Researcher: What is the target, and where does the binder sit?

Modeller: It is an Hfq-related domain-containing protein from Synechococcales, possibly just one domain of it. The site takes in a loop near the N-terminus, the helix after it, and a strand with its adjoining loop. Every structure and outcome here is computed, and none is measured.

Researcher: The target sequence is: MDAAGFDPTLPGFRLIQSWMREKRVLSIELVDGRRLDGRLDWQDPEYLALRRDESIDPILIARRAVITVRPLI

The starting design, a 90-residue minibinder, is: SWRKQLPFLVSEENIRIVRRVISILEKEKTVEAARKKLGKMYKKAKAEGASKKTISLLWLLFSVLEDAEGDKAEAKRLFEEVLSYLEKNV

Backbone model:
Amino acid sequence: MDAAGFDPTLPGFRLIQSWMREKRVLSIELVDGRRLDGRLDWQDPEYLALRRDESIDPILIARRAVITVRPLI
Amino acid sequence: SWRKQLPFLVSEENIRIVRRVISILEKEKTVEAARKKLGKMYKKAKAEGASKKTISLLWLLFSVLEDAEGDKAEAKRLFEEVLSYLEKNV
Repeated sequence: MDAAGFDPTLPGFRLIQSWMREKRVLSIELVDGRRLDGRLDWQDPEYLALRRDESIDPILIARRAVITVRPLI
Repeated sequence: SWRKQLPFLVSEENIRIVRRVISILEKEKTVEAARKKLGKMYKKAKAEGASKKTISLLWLLFSVLEDAEGDKAEAKRLFEEVLSYLEKNV
């Protein structure tokens, strides 16, 4: 069973969606140790689309590469 | 915004799905009841091997429901926006 946010019927999806609606800056930890910060532009079954700069296209992050998703305060 | 995904989700099948979900939303008393029915549709679609395009559309509809924040009239309005886009671009 995948982590929260991989199944849109589970609470993880709803929480992430609420962070998107609130325009929260999220910190995403990747399996290779890198961490990317930005606002989540959209999400689908395979990707999180992270917008780091309003003037450029978002980065598509493969869900299977994600360890944590955390809002920054 | 989930709207940015719409150009990639245009198909006759997805139009039929959105129409069905609008019908569900109209029949159910609350957005949460409609969400549960959408969840059943999603689980069935996955079990039946629906295409990635169809699965992605269903994920988008869950996003739309969350954006409606429990307001049934708003959810209907947003689903109709999705339907209009798909019908215009098929």

For the first step, would S1T+F62M make the binder better?

Modeller: Probably not; it looks far worse. The binder's Thr1 keeps the backbone-to-backbone hydrogen bond that Ser1 makes with target Asp41, but loses the bond to that residue's side chain. In the binder's fourth helix, Met62 covers target Pro8, Thr9 and Phe13, as Phe62 does. A flexible chain may fill that patch less well than a ring, but the two substitutions can't be judged separately.

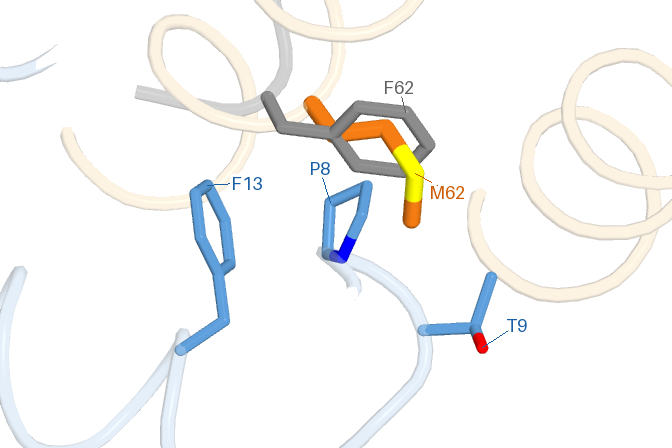
F62M beside target Pro8, Thr9 and Phe13, with the old side chain gray, the new one orange and target residues blue. Throughout, dashed lines are the polar contacts of just the one model drawn; the text goes by what most predictions agree on, which may be fewer bonds.

Researcher: Is binding predicted to be gained or reduced with S56L?

Modeller: Reduced, in the model. Ser56, also in the fourth helix, only grazes target Asp44 and Pro45, whereas leucine rests against both. The added contact may be a poor trade, since a greasy side chain could keep water from the aspartate's charge.

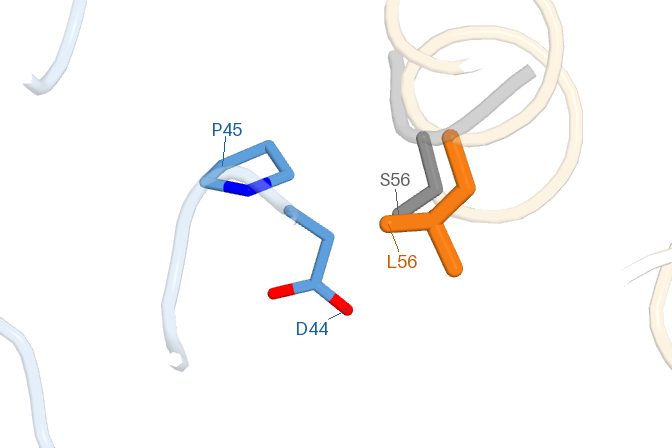
S56L with target Asp44 and Pro45.

Researcher: Would you expect R35Q to destabilise the complex?

Modeller: Yes, it is likely destabilised. Arg35, in the binder's third helix, lies along target Arg14 and hydrogen bonds to the backbone of target Thr9. Glutamine removes the like-charge pairing, but also loses that bond and hardly reaches Arg14. Arginine's reach seems to outweigh the repulsion.

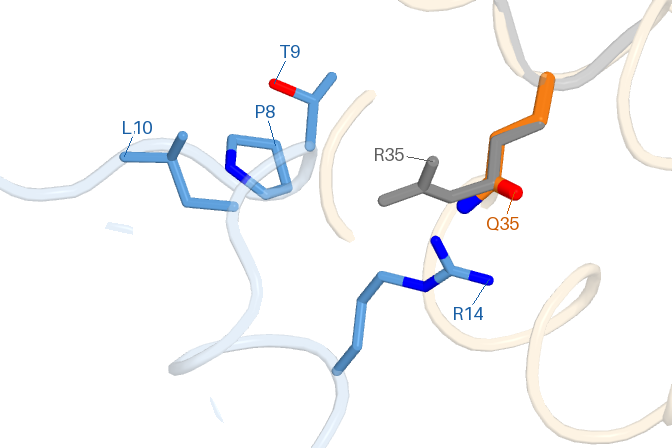
R35Q with target Pro8, Thr9, Leu10 and Arg14.

Researcher: What is your best estimate for E69L: does it strengthen, weaken or preserve binding?

Modeller: It preserves it, by this estimate. Glu69, in a binder loop, forms a salt bridge with target Arg21, and leucine keeps the contact without the charge. The bridge may be worth little, or nonpolar contact may replace it. With no gain, the parent sequence keeps Glu69.

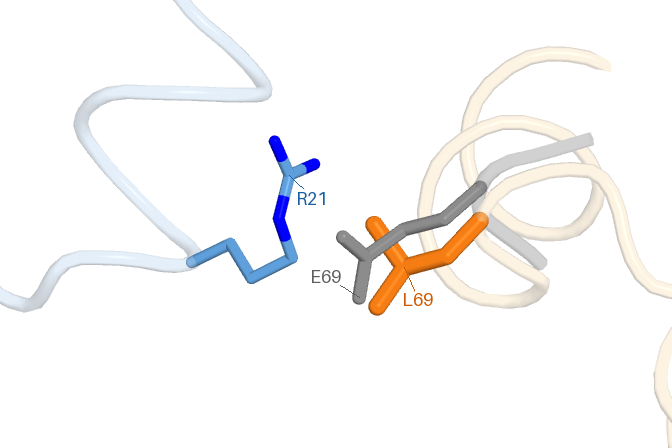
E69L with target Arg21.

Researcher: Should G39Y be avoided?

Modeller: Yes, predicted binding drops sharply. Gly39, in the third helix, scarcely meets target Thr9. Tyrosine presses against target Asp7 and Thr9 and hydrogen bonds to Asp7, while the binder's Arg35 loses its bond to Thr9. Perhaps the ring is too bulky where the helix passes this loop.

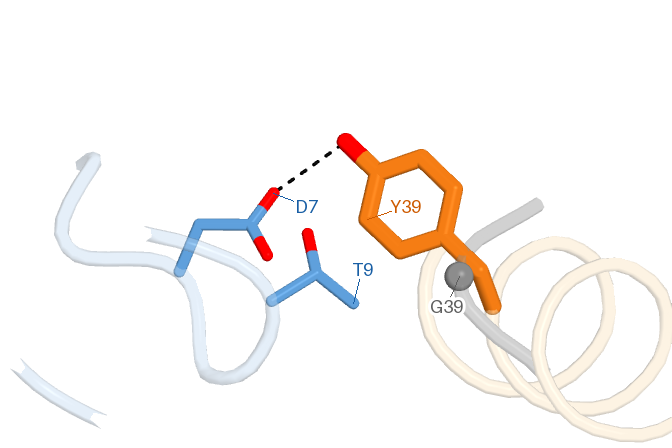
G39Y with target Asp7 and Thr9.

Researcher: Would E66N improve the binder?

Modeller: Probably not; it looks much worse. From the fourth helix, Glu66 lies against target Arg14 and Gln17, forms a salt bridge with Arg14, and hydrogen bonds through its backbone to target Arg21. The shorter, neutral asparagine keeps only the Gln17 contact, which suggests that this basic patch favors a long acidic side chain.

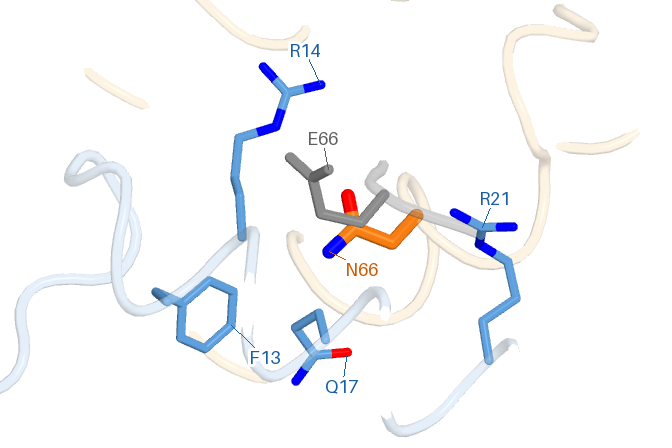
E66N with target Phe13, Arg14, Gln17 and Arg21.

Researcher: Does the model show binding gained or reduced with W59V?

Modeller: Neither; it is about unchanged, so the parent sequence stays. Trp59, in the middle of the fourth helix, touches target Phe6, Pro8, Phe13, Asp44, Pro45 and Arg63. Valine retains only Phe6, Phe13 and Pro45. Those hydrophobic contacts may be the useful ones, with tryptophan's extra bulk adding little overall.

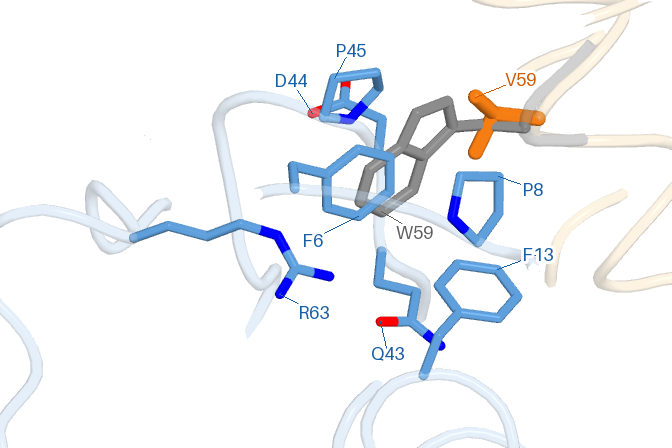
W59V with target Phe6, Pro8, Phe13, Gln43, Asp44, Pro45 and Arg63.

Researcher: Would you expect D67P to make the complex less stable?

Modeller: Yes, it is likely less stable. The binder's Asp67 just brushes target Gln17 and Arg21, and proline brushes only Arg21, so direct contacts explain little. Proline lacks the backbone amide hydrogen that a helix uses, and it may distort the end of the fourth helix beside Glu66.

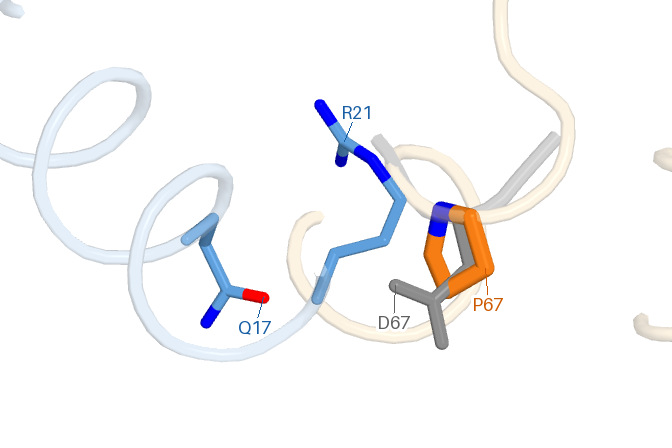
D67P with target Gln17 and Arg21.

Researcher: By your estimate, does Q5F strengthen, weaken or preserve binding?

Modeller: It weakens it greatly, by this estimate. Gln5, in the binder's first helix, leans on target Trp42, and so does phenylalanine. However, the binder's Ser1 loses its hydrogen bonds to target Asp41. The ring may push the binder's N-terminus off that strand.

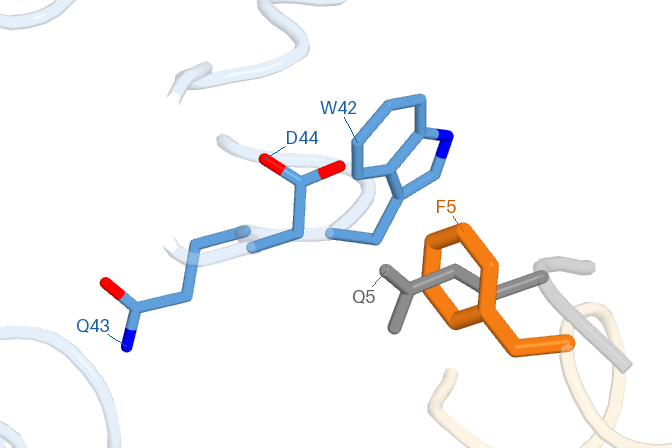
Q5F with target Trp42, Gln43 and Asp44.

Researcher: Is Y42F one to avoid?

Modeller: Yes, modelled binding falls steeply. Tyr42, in the third helix, sits against target Pro8, and phenylalanine does too. Only a hydroxyl is removed, and it makes no evident hydrogen bond to the target, so the contacts don't explain the size of the loss.

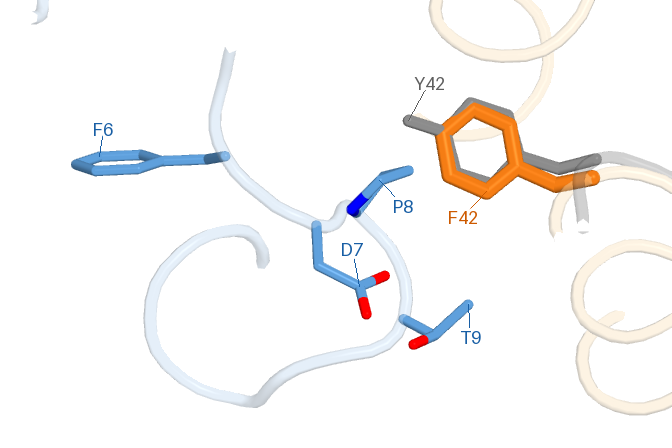
Y42F with target Phe6, Asp7, Pro8 and Thr9.

Researcher: Would W59F make the binder better?

Modeller: Probably, yes, and it enters the parent sequence. Like tryptophan, the binder's Phe59 contacts target Phe6, Pro8, Phe13, Asp44 and Pro45, but it exchanges Arg63 for Gln43. The smaller ring may fit more comfortably while covering more than valine does. The binder's Ile55 loses contact with target Pro45, and its Arg35 loses the bond to target Thr9. Both losses also accompany neutral and harmful steps, so they say little by themselves.

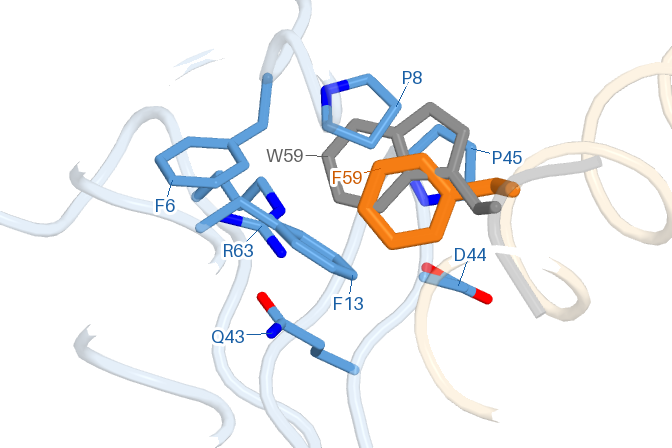
W59F with target Phe6, Pro8, Phe13, Gln43, Asp44, Pro45 and Arg63.

Researcher: Is predicted binding gained or reduced with Y42D+S63Y?

Modeller: Greatly reduced, in the prediction. In the parent sequence, Tyr42 covers target Pro8 and Ser63 hydrogen bonds to target Gln17. The variant can't be placed reliably on the target, so its contacts are unknown. A charge replacing the ring could be responsible, as could bulk replacing the serine.

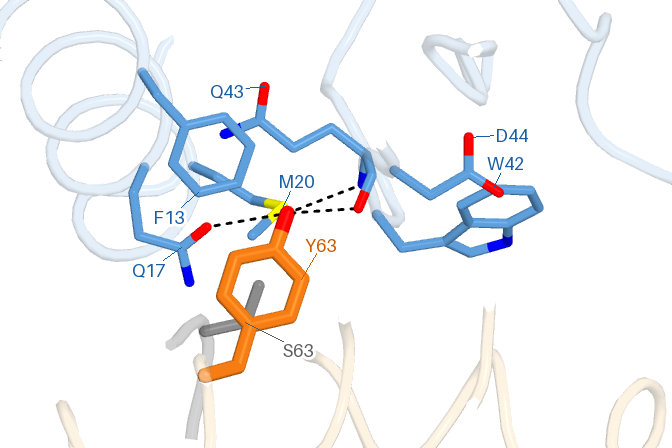
S63Y with target Phe13, Gln17, Met20, Trp42, Gln43 and Asp44.

Researcher: Would you expect S63V+E66W to destabilise the complex?

Modeller: Yes, it is likely destabilised severely. Valine lacks the hydroxyl that the binder's Ser63 offers target Gln17, and tryptophan can't reproduce Glu66's salt bridge with target Arg14. The modelled arrangement is too uncertain to read, and neither substitution can be blamed alone.

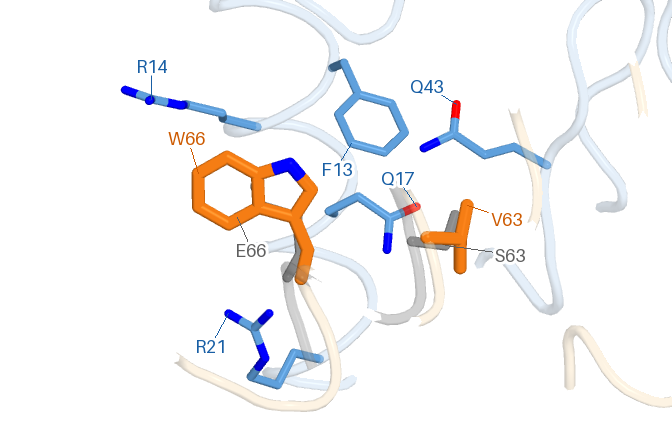
S63V+E66W with target Phe13, Arg14, Gln17, Arg21 and Gln43.

Researcher: What is your estimate for F59L: stronger, weaker or preserved binding?

Modeller: Far weaker, by this estimate. The binder's Phe59 spans the patch around target Phe6, Phe13 and Pro45, whereas leucine yields no trustworthy placement. Since the smaller valine roughly matches tryptophan, neither size nor loss of a ring is a sufficient explanation. Exact shape may matter.

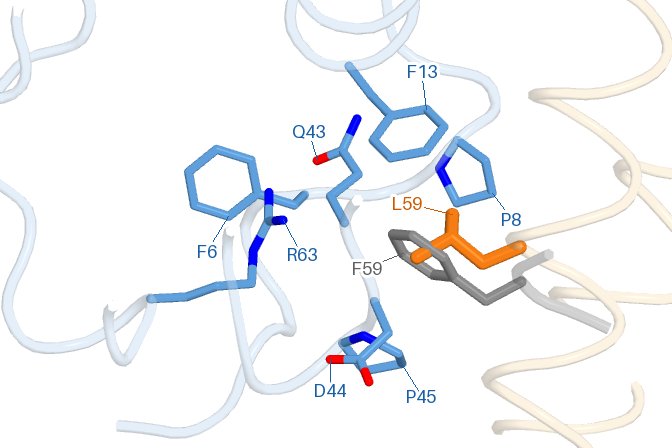
F59L with target Phe6, Pro8, Phe13, Gln43, Asp44, Pro45 and Arg63.

Researcher: Should E66I be avoided?

Modeller: Yes, computed binding drops a long way. The binder's Ile66 still touches target Arg14 and Gln17 and adds Phe13, but the salt bridge with Arg14 and the backbone bond to target Arg21 disappear. Asparagine loses those too, so these polar interactions appear to matter more than added hydrophobic contact.

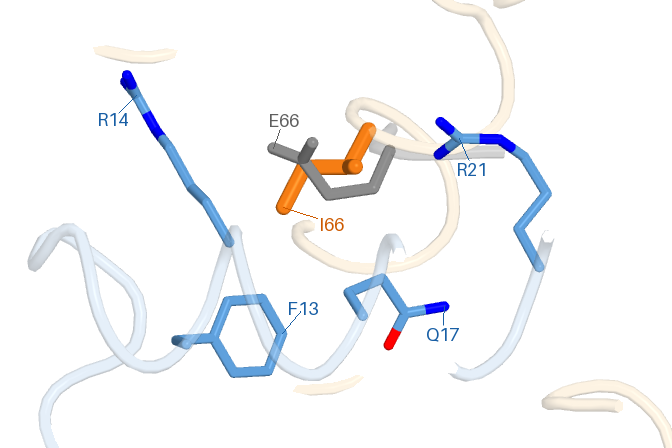
E66I with target Phe13, Arg14, Gln17 and Arg21.

Researcher: Would K43H improve the binder?

Modeller: Probably, yes, and the parent sequence takes it on. Lys43, in the third helix, only skims target Asp7 and Thr9. Histidine hydrogen bonds to both and settles against Thr9, while the binder's Lys46 gains a bond to the backbone of target Ala4. A compact ring that can donate and accept hydrogen bonds seems to suit this polar loop.

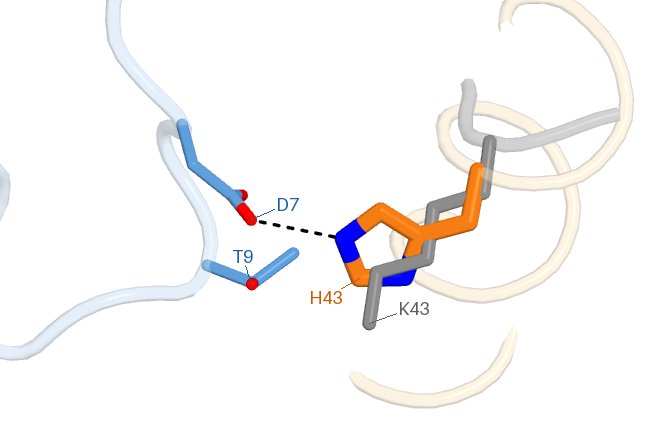
K43H with target Asp7 and Thr9.

Researcher: Is binding predicted to be gained or reduced with K4S+S56N?

Modeller: Gained, in the model, and both are carried forward. Lys4, in the first helix, forms a salt bridge with target Asp41 and touches target Trp42, but lies near the like charge of target Arg51. Serine gives up the bridge, escapes the repulsion and hydrogen bonds to Trp42. The binder's Asn56 meets target Asp44 and Pro45 only lightly, much as Ser56 grazes Pro45. The visible change is mostly at position 4, but neither substitution appears alone, so the credit stays with the pair.

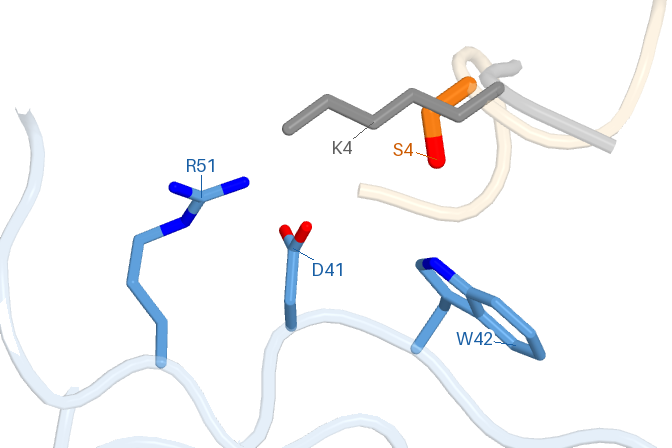
K4S with target Asp41, Trp42 and Arg51.

Researcher: Which design is best overall?

Modeller: The one carrying K4S+K43H+S56N+W59F. It is predicted to be far better than the start, with a confidently modelled interface.

Its sequence is: SWRSQLPFLVSEENIRIVRRVISILEKEKTVEAARKKLGKMYHKAKAEGASKKTINLLFLLFSVLEDAEGDKAEAKRLFEEVLSYLEKNV

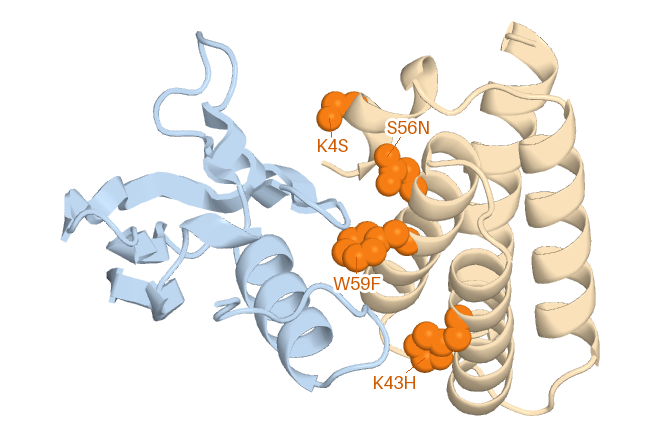
The whole final complex, with the target pale blue, the binder pale orange and side chains that differ from the start as orange spheres.

Researcher: So what does this target want from a binder?

Modeller: The predictions favor a hydrophobic center, with the binder's Phe59, Phe62 and Tyr42 covering the surface formed by target Phe6, Pro8, Phe13 and Pro45. Phenylalanine is the best of the side chains tried at 59, and tyrosine is preferred to phenylalanine at 42.

Around that center they favor specific polar partners: the binder's Glu66 and the long Arg35 at target Arg14, and His43 at target Asp7 and Thr9. The best design also keeps Ser1 at target Asp41 and Ser63 at target Gln17, though neither is changed alone. Small polar residues at binder positions 4 and 56 are favored as a pair, and the charge at 69 looks dispensable.

They argue against large rings at binder positions 5 and 39, leucine at 56 or 59, proline at 67, and giving up the acid at 66. Extra contact alone does not bring better predicted binding on this target.